The starting design was a 120-residue nanobody (VHH), modelled against a mostly helical patch of bacterial holo-[acyl-carrier-protein] synthase.

Target sequence: MIKGIGIDIIEIDRIGQAISKNNGFMDRIFTLNEQRLFEEKNNIMETIAGHFAAKEATAKALGTGIRNMKWKDIEILKDSLGKPYVELHNNAKTLADSMHIEQILISISHNKSNAVAQAIAI

Starting nanobody: QLQLVESGGGLVQPGGSLRLSCAASGFTFSDYWMAWVRQPHGKGLEYIAQIGLKGALALYSDSVKGRFTISRDNAKNTLYLQMNSLKPEDTAMYYCAKSSPDEDNGYAYKGQGTQVTVSS

Predicted structure:
């Protein structure tokens, strides 16, 4: 049973601006594991934007947005095949458990200008 | 315990080059974003360059983009700033900074700095 759905789209240039104008942005938004994953890619900015959109989409699928949780509580990682998946921590995990959500499925796509992500809570 | 020690500043003519270094100790260097920050005399701080954990992602202010290159050597716990095509407006005290979510600007304490003076 689908218990929530979220979608988010973001301009890749806006992510670059946020990093430049908001010192400490990366450390507030992304875990060390996420940051290391970004630096393994040739298209680093597109990847960062996609992961940020995935965090937003996940928060929307949980029904609250990012309220009462931290961005790092929604961790977007990749498995050994390069498929993105979600790990929930702290308040985000607690919320998902209270909603009886067993899994959050995500998909991320981008072009040169935008990144889009969708999350489905089940 | 945390120490950031900047060096490599000096007097240079317009169009010249300098390379700044920052020796870091007291923390796991490779776990943090690092930045170069400058302060012209009597003015506020300007964050001019930032670099990610492995050095693959580097971001620059518009004032230095294309002229300055930030880099890091995690084996030596050292941050660098290569400054080319220097202009008089680059004259400032230059500091390196370590990222921290506990600081107002998201970057922790800077060292004592190294002076760069660009003058004919």
């Amino acid at each position: 049973m689908i218990k929530g759905i979220g979608i988010d789209i973001i301009e890749i240039d806006r992510i670059g601006q946020a990093i430049s104008k908001n010192n400490g942005f990366m450390d507030r938004i992304f875990t060390l594991n996420e940051q290391r994953l970004f630096e393994e890619k040739n298209n680093i900015m597109e990847t960062i934007a996609g992961h940020f959109a995935a965090k937003e989409a996940t928060a929307k699928a949980l029904g609250t947005g990012i309220r009462n949780m931290k961005w790092k509580d929604i961790e977007i990682l990749k498995d050994s095949l390069g498929k993105p998946y979600v790990e929930l921590h702290n308040n985000a995990k607690t919320l998902a458990d209270s909603m009886h959500i067993e899994q959050i499925l995500i998909s991320i796509s981008h072009n040169k200008s935008n990144a889009v992500a969708q999350a489905i809570a089940i | 315990q945390l120490q950031l020690v900047e060096s490599g500043g000096g007097l240079v003519q317009p169009g010249g080059s300098l390379r700044l270094s920052c020796a870091a100790s007291g923390f796991t260097f490779s776990d943090y974003w690092m930045a170069w920050v400058r302060q012209p005399h009597g003015k506020g701080l300007e964050y001019i360059a930032q670099i990610g954990l492995k050095g693959a992602l580097a971001l620059y202010s518009d004032s230095v983009k294309g002229r300055f290159t930030i880099s890091r050597d995690n084996a030596k716990n050292t941050l660098y700033l290569q400054m080319n095509s220097l202009k008089p407006e680059d004259t400032a005290m230059y500091y390196c900074a370590k990222s921290s979510p506990d600081e107002d600007n998201g970057y922790a304490y800077k060292g004592q700095g190294t002076q760069v003076t660009v003058s004919s």

All structures, and the effect of each mutation, were inferred from computational predictions rather than measured. Residues are numbered sequentially along each chain, not by an antibody scheme.

Binder residues L53, K54, G55 and A56 made backbone hydrogen bonds to target E39, and K54 also formed a salt bridge with target E40. Binder D31 paired with target R36 and rested on L32, while binder W33 lay against target M26 and hydrogen-bonded to Q35. Elsewhere, the binder's L57 and L59 covered the target's I44 and I19, respectively, its Y47 and Y107 met target N23, and its S99 hydrogen-bonded to target D27.

## Round 1: S99N

Relative to the starting design, S99N weakened the predicted association. The serine had hydrogen-bonded to target D27, and with asparagine the binder could not be placed reliably. Asparagine can also donate hydrogen bonds, so its extra size may have been the difficulty.

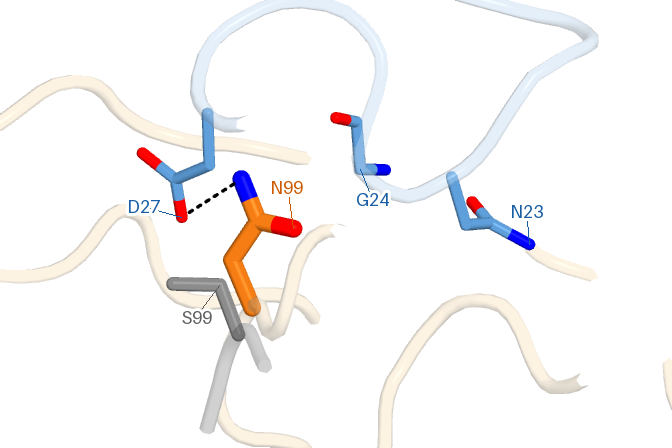
S99N is shown near target N23, G24 and D27, with the old side chain gray, the new one orange and target residues blue. Dashes in these pictures mark polar contacts in a single prediction; some don't hold up in repeat predictions, and the text doesn't count them.

## Round 2: L53W

Where L53W was made, predicted affinity slipped, and the starting design stayed in place. Leucine had nestled against target Q35, whereas the tryptophan variant had no dependable pose. The large indole ring plausibly did not fit beside the helix.

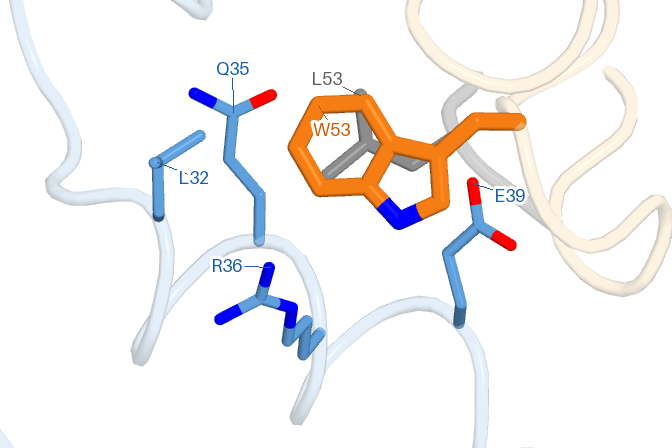
L53W is shown with target L32, Q35, R36 and E39.

## Round 3: S100D

In the S100D variant, the binder's modelled hold on the target was stronger. Serine had only grazed target D27, and aspartate made no lasting contact, but binder N105 gained a backbone hydrogen bond to target N23. The benefit may therefore have come indirectly, through the shape of the loop. S100D was carried forward.

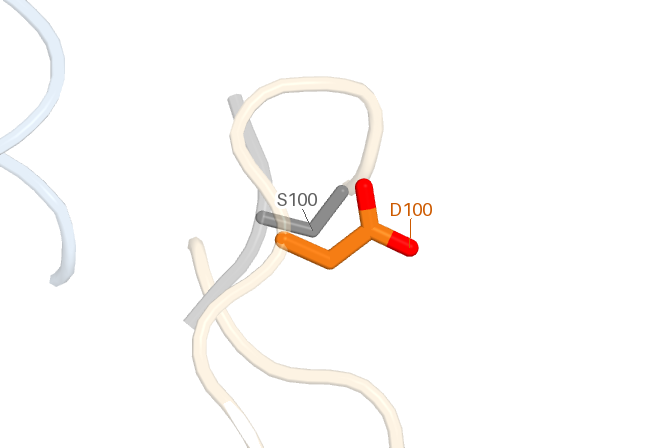
S100D is shown with no target residue close enough to draw.

## Round 4: K54R

For the binder carrying K54R, the predicted association was on par with the best design so far. Arginine kept the packing and backbone hydrogen bond with target E39 but lost the salt bridge to E40, suggesting that this bridge contributed little. Lysine stayed.

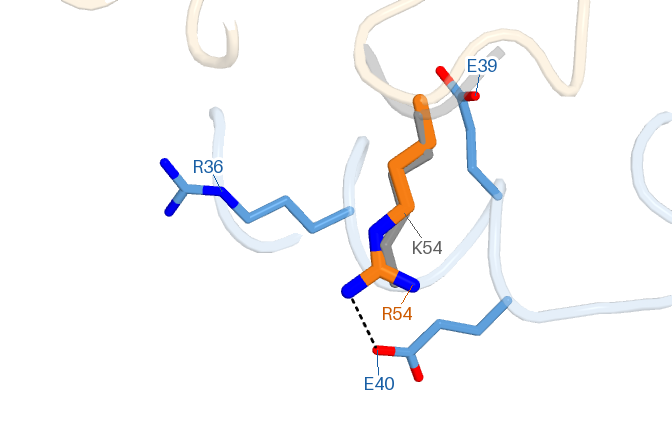
K54R is shown with target R36, E39 and E40.

## Round 5: G52A

Binding was computed for G52A, and the result was a gain over the best design so far. Like glycine, alanine only brushed target E39. Binder L57 gained contact with target M45, while binder Y47 left target N23 and binder K54 lost its bridge to target E40. Alanine may have steadied the loop by restricting its backbone, though the contacts do not settle the cause. G52A was kept alongside S100D.

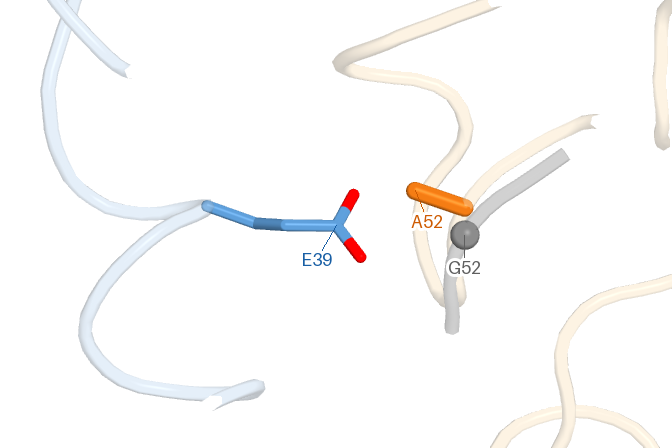
G52A is shown beside target E39.

## Round 6: S99Y

Relative to the best design so far, S99Y greatly weakened the predicted association. Replacing the serine that bonded to target D27 again left no trustworthy pose. Tyrosine has a hydroxyl too, but holds it much farther out, so this position probably had room only for something small.

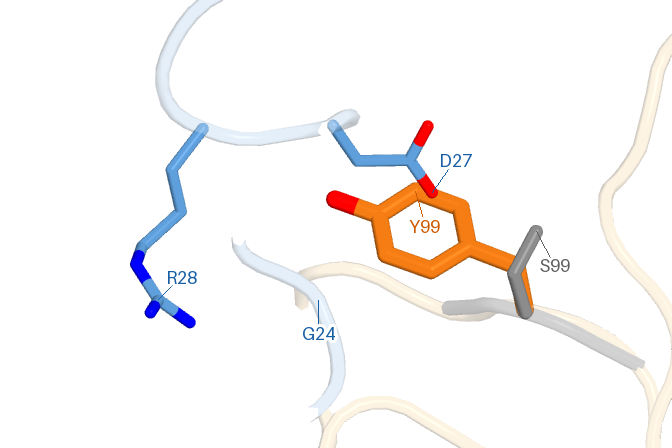
The S99Y variant is laid onto the earlier design's pose, near target G24, D27 and R28.

## Round 7: D31S

With D31S, predicted affinity fell sharply. Serine still rested on target L32, but the salt bridge to R36 became an ordinary hydrogen bond. At target N23, binder Y47 regained contact and binder N105 lost its backbone bond. The size of the loss suggests that a neutral partner for the arginine was a poor substitute for a charged one.

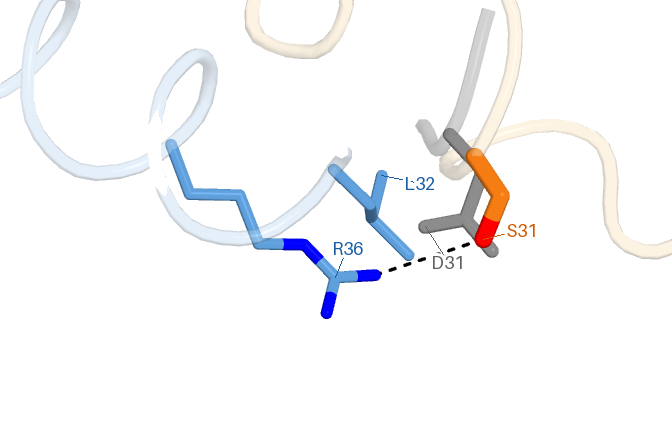
D31S is shown with target L32 and R36.

## Round 8: L57D

In the L57D variant, the modelled hold was far weaker. Leucine had lain against target M45, and aspartate gave no convincing placement. A carboxylate is costly to strip of water, and this nonpolar patch probably offered nothing in return.

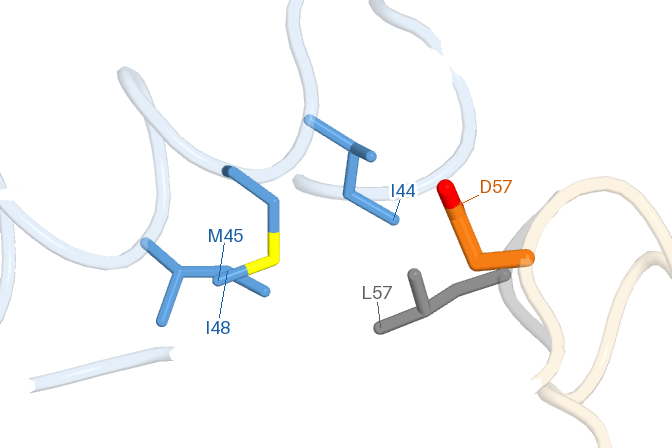
The L57D variant is laid onto the earlier design's pose, near target I44, M45 and I48.

## Round 9: K54L

For the binder carrying K54L, the predicted association was favored over the best design so far. Leucine preserved lysine's contacts with target E39 and added packing against R36, although binder L57 lost touch with target M45. Charged side chains have nonpolar stems, and leucine likely fitted against these without bringing a positive charge near the arginine. K54L joined G52A and S100D.

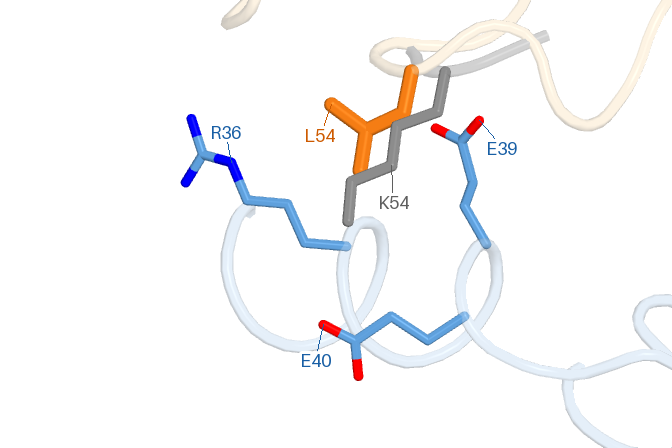
K54L is shown with target R36, E39 and E40.

## Round 10: L54S

Computed binding for L54S showed a loss relative to the best design so far. Serine kept the backbone bond to target E39 and added a hydrogen bond of its own, but gave up leucine's packing on R36 and E39. Binder G55 and A56 also lost their backbone bonds to that glutamate, and binder A52 its light contact. New packing of binder L53 on target E39 and binder L59 on target S20 apparently did not compensate.

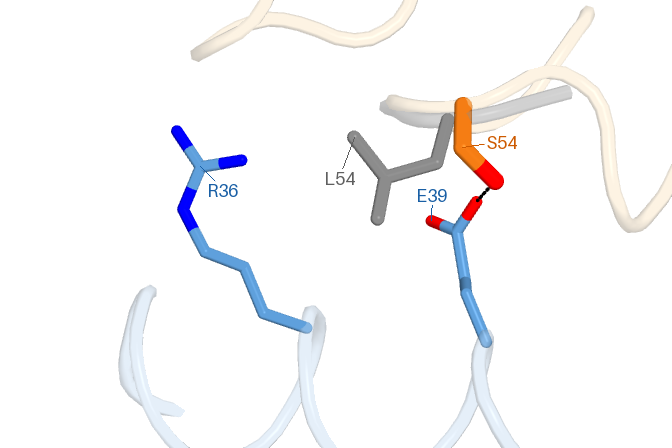
L54S is shown with target R36 and E39.

## Round 11: G106A

G106A did not appreciably alter the predicted association. Alanine pressed against target N23, which glycine had scarcely reached, and binder P101 met target D27. However, binder S99 and N105 lost their hydrogen bonds to target D27 and N23, respectively. The gains and losses may have cancelled, and glycine was retained.

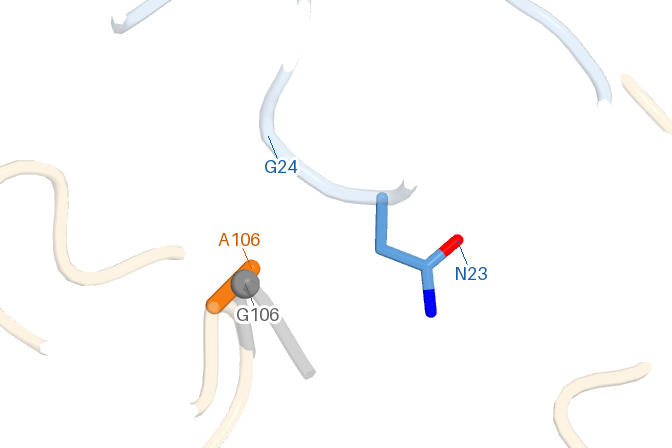
G106A is shown with target N23 and G24.

## Round 12: L53Y

Where L53Y was made, predicted affinity dropped steeply. Tyrosine kept leucine's contacts with target Q35 and E39, added hydrogen bonds to D27 and Q35, and leaned on L32. Meanwhile, binder D31 lost its own contact with target L32. As with tryptophan, a bulky ring may have crowded the site, a reminder that extra contacts need not mean a better fit.

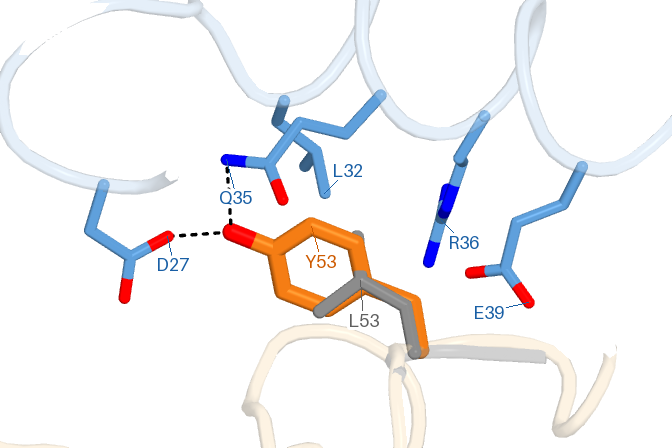
L53Y is shown with target D27, L32, Q35, R36 and E39.

## Round 13: G55Y

In the G55Y variant, the expected hold on the target was much weaker. Glycine had made a backbone hydrogen bond to target E39, and with tyrosine no reliable pose emerged. The loop may have needed either glycine's small size or its unusual freedom of backbone angles.

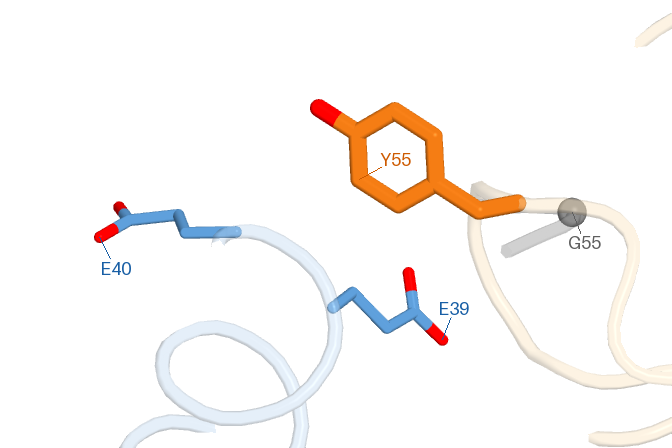
G55Y is shown with target E39 and E40.

## Round 14: L54D

For the binder carrying L54D, the predicted association was strongly disfavored. Leucine had sat against target R36 and E39, but the variant adopted a different pose, with its aspartate near the like charge of target D13. Repulsion from target E39 and E40, together with the lost packing, may have made the original pose unfavorable.

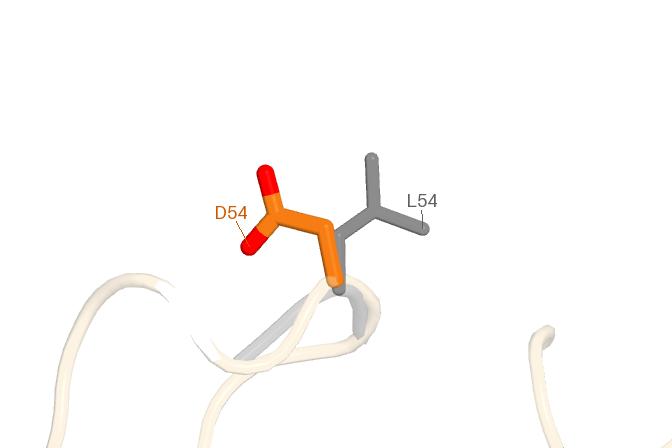
L54D is shown with the old binder laid onto the new pose and no target residue close enough to draw.

## Round 15: L54R

Binding was computed for L54R, and the result was a loss against the best design so far. Arginine kept the contacts with target E39 but not the packing on R36, and binder A52 drew away from target E39. This agreed with the earlier rounds, in which arginine had matched lysine and leucine had surpassed it.

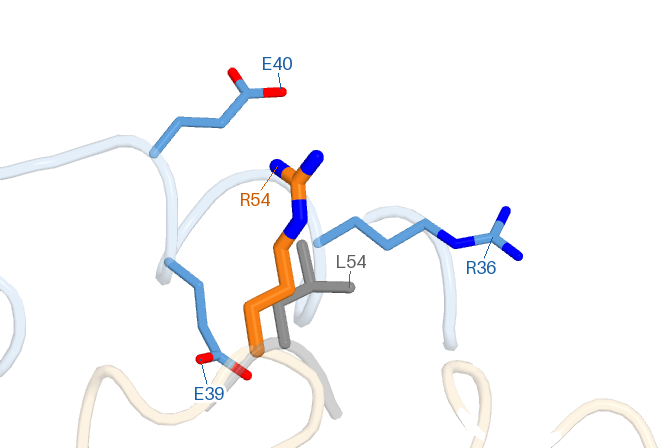
L54R is shown with target R36, E39 and E40.

## Round 16: L59R

Relative to the best design so far, L59R weakened the modelled association. Leucine's contact with target I19 gave way to a hydrogen bond from arginine to target S20. A polar bond that competes with water was probably worth less than the nonpolar packing it replaced, and leucine stayed.

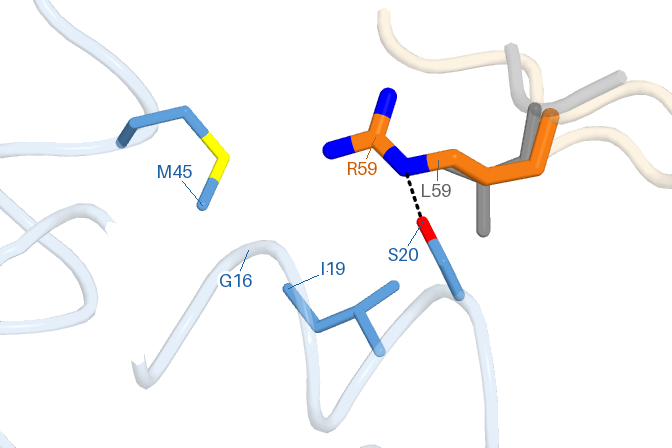
L59R is shown with target G16, I19, S20 and M45.

## The best design and what the target wants

The best design overall carried G52A, K54L and S100D. It had a confidently modelled interface and was predicted to bind far better than the start.

Final nanobody: QLQLVESGGGLVQPGGSLRLSCAASGFTFSDYWMAWVRQPHGKGLEYIAQIALLGALALYSDSVKGRFTISRDNAKNTLYLQMNSLKPEDTAMYYCAKSDPDEDNGYAYKGQGTQVTVSS

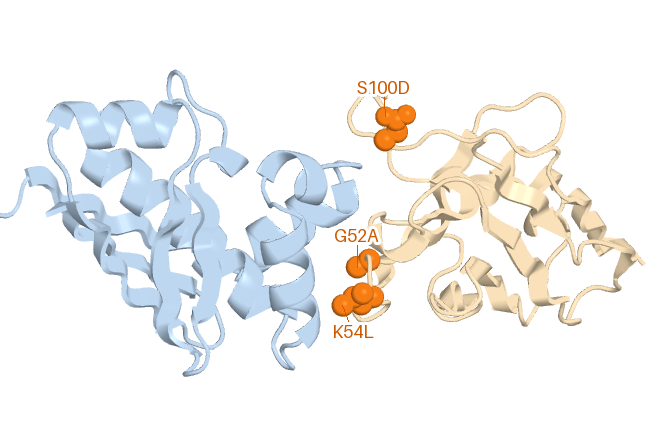
The whole final complex is shown with the target pale blue, the binder pale orange and the side chains that differ from the start as orange spheres.

The predictions favored a binder whose residues 53 to 56 held target E39 through backbone hydrogen bonds, with alanine at 52, leucine at 53 and 54, and glycine at 55. Around that loop, they favored aspartate at 31 to pair with target R36, a small serine at 99 facing target D27, and leucines at 57 and 59 for the target's nonpolar I44, M45 and I19. Aspartate was preferred to serine at binder position 100, apparently for an indirect reason. Binder W33, Q50, N105 and Y107 also contacted the target but were never varied, so their preferences remained untested.

The predictions argued against aromatic rings at binder positions 53 and 55, larger residues at 99, and removing the charge at 31. They also disfavored charged replacements for the leucines at 54, 57 and 59, and serine at 54. Although this face of the target carries many charges, the favored binder met much of it with medium-sized nonpolar side chains.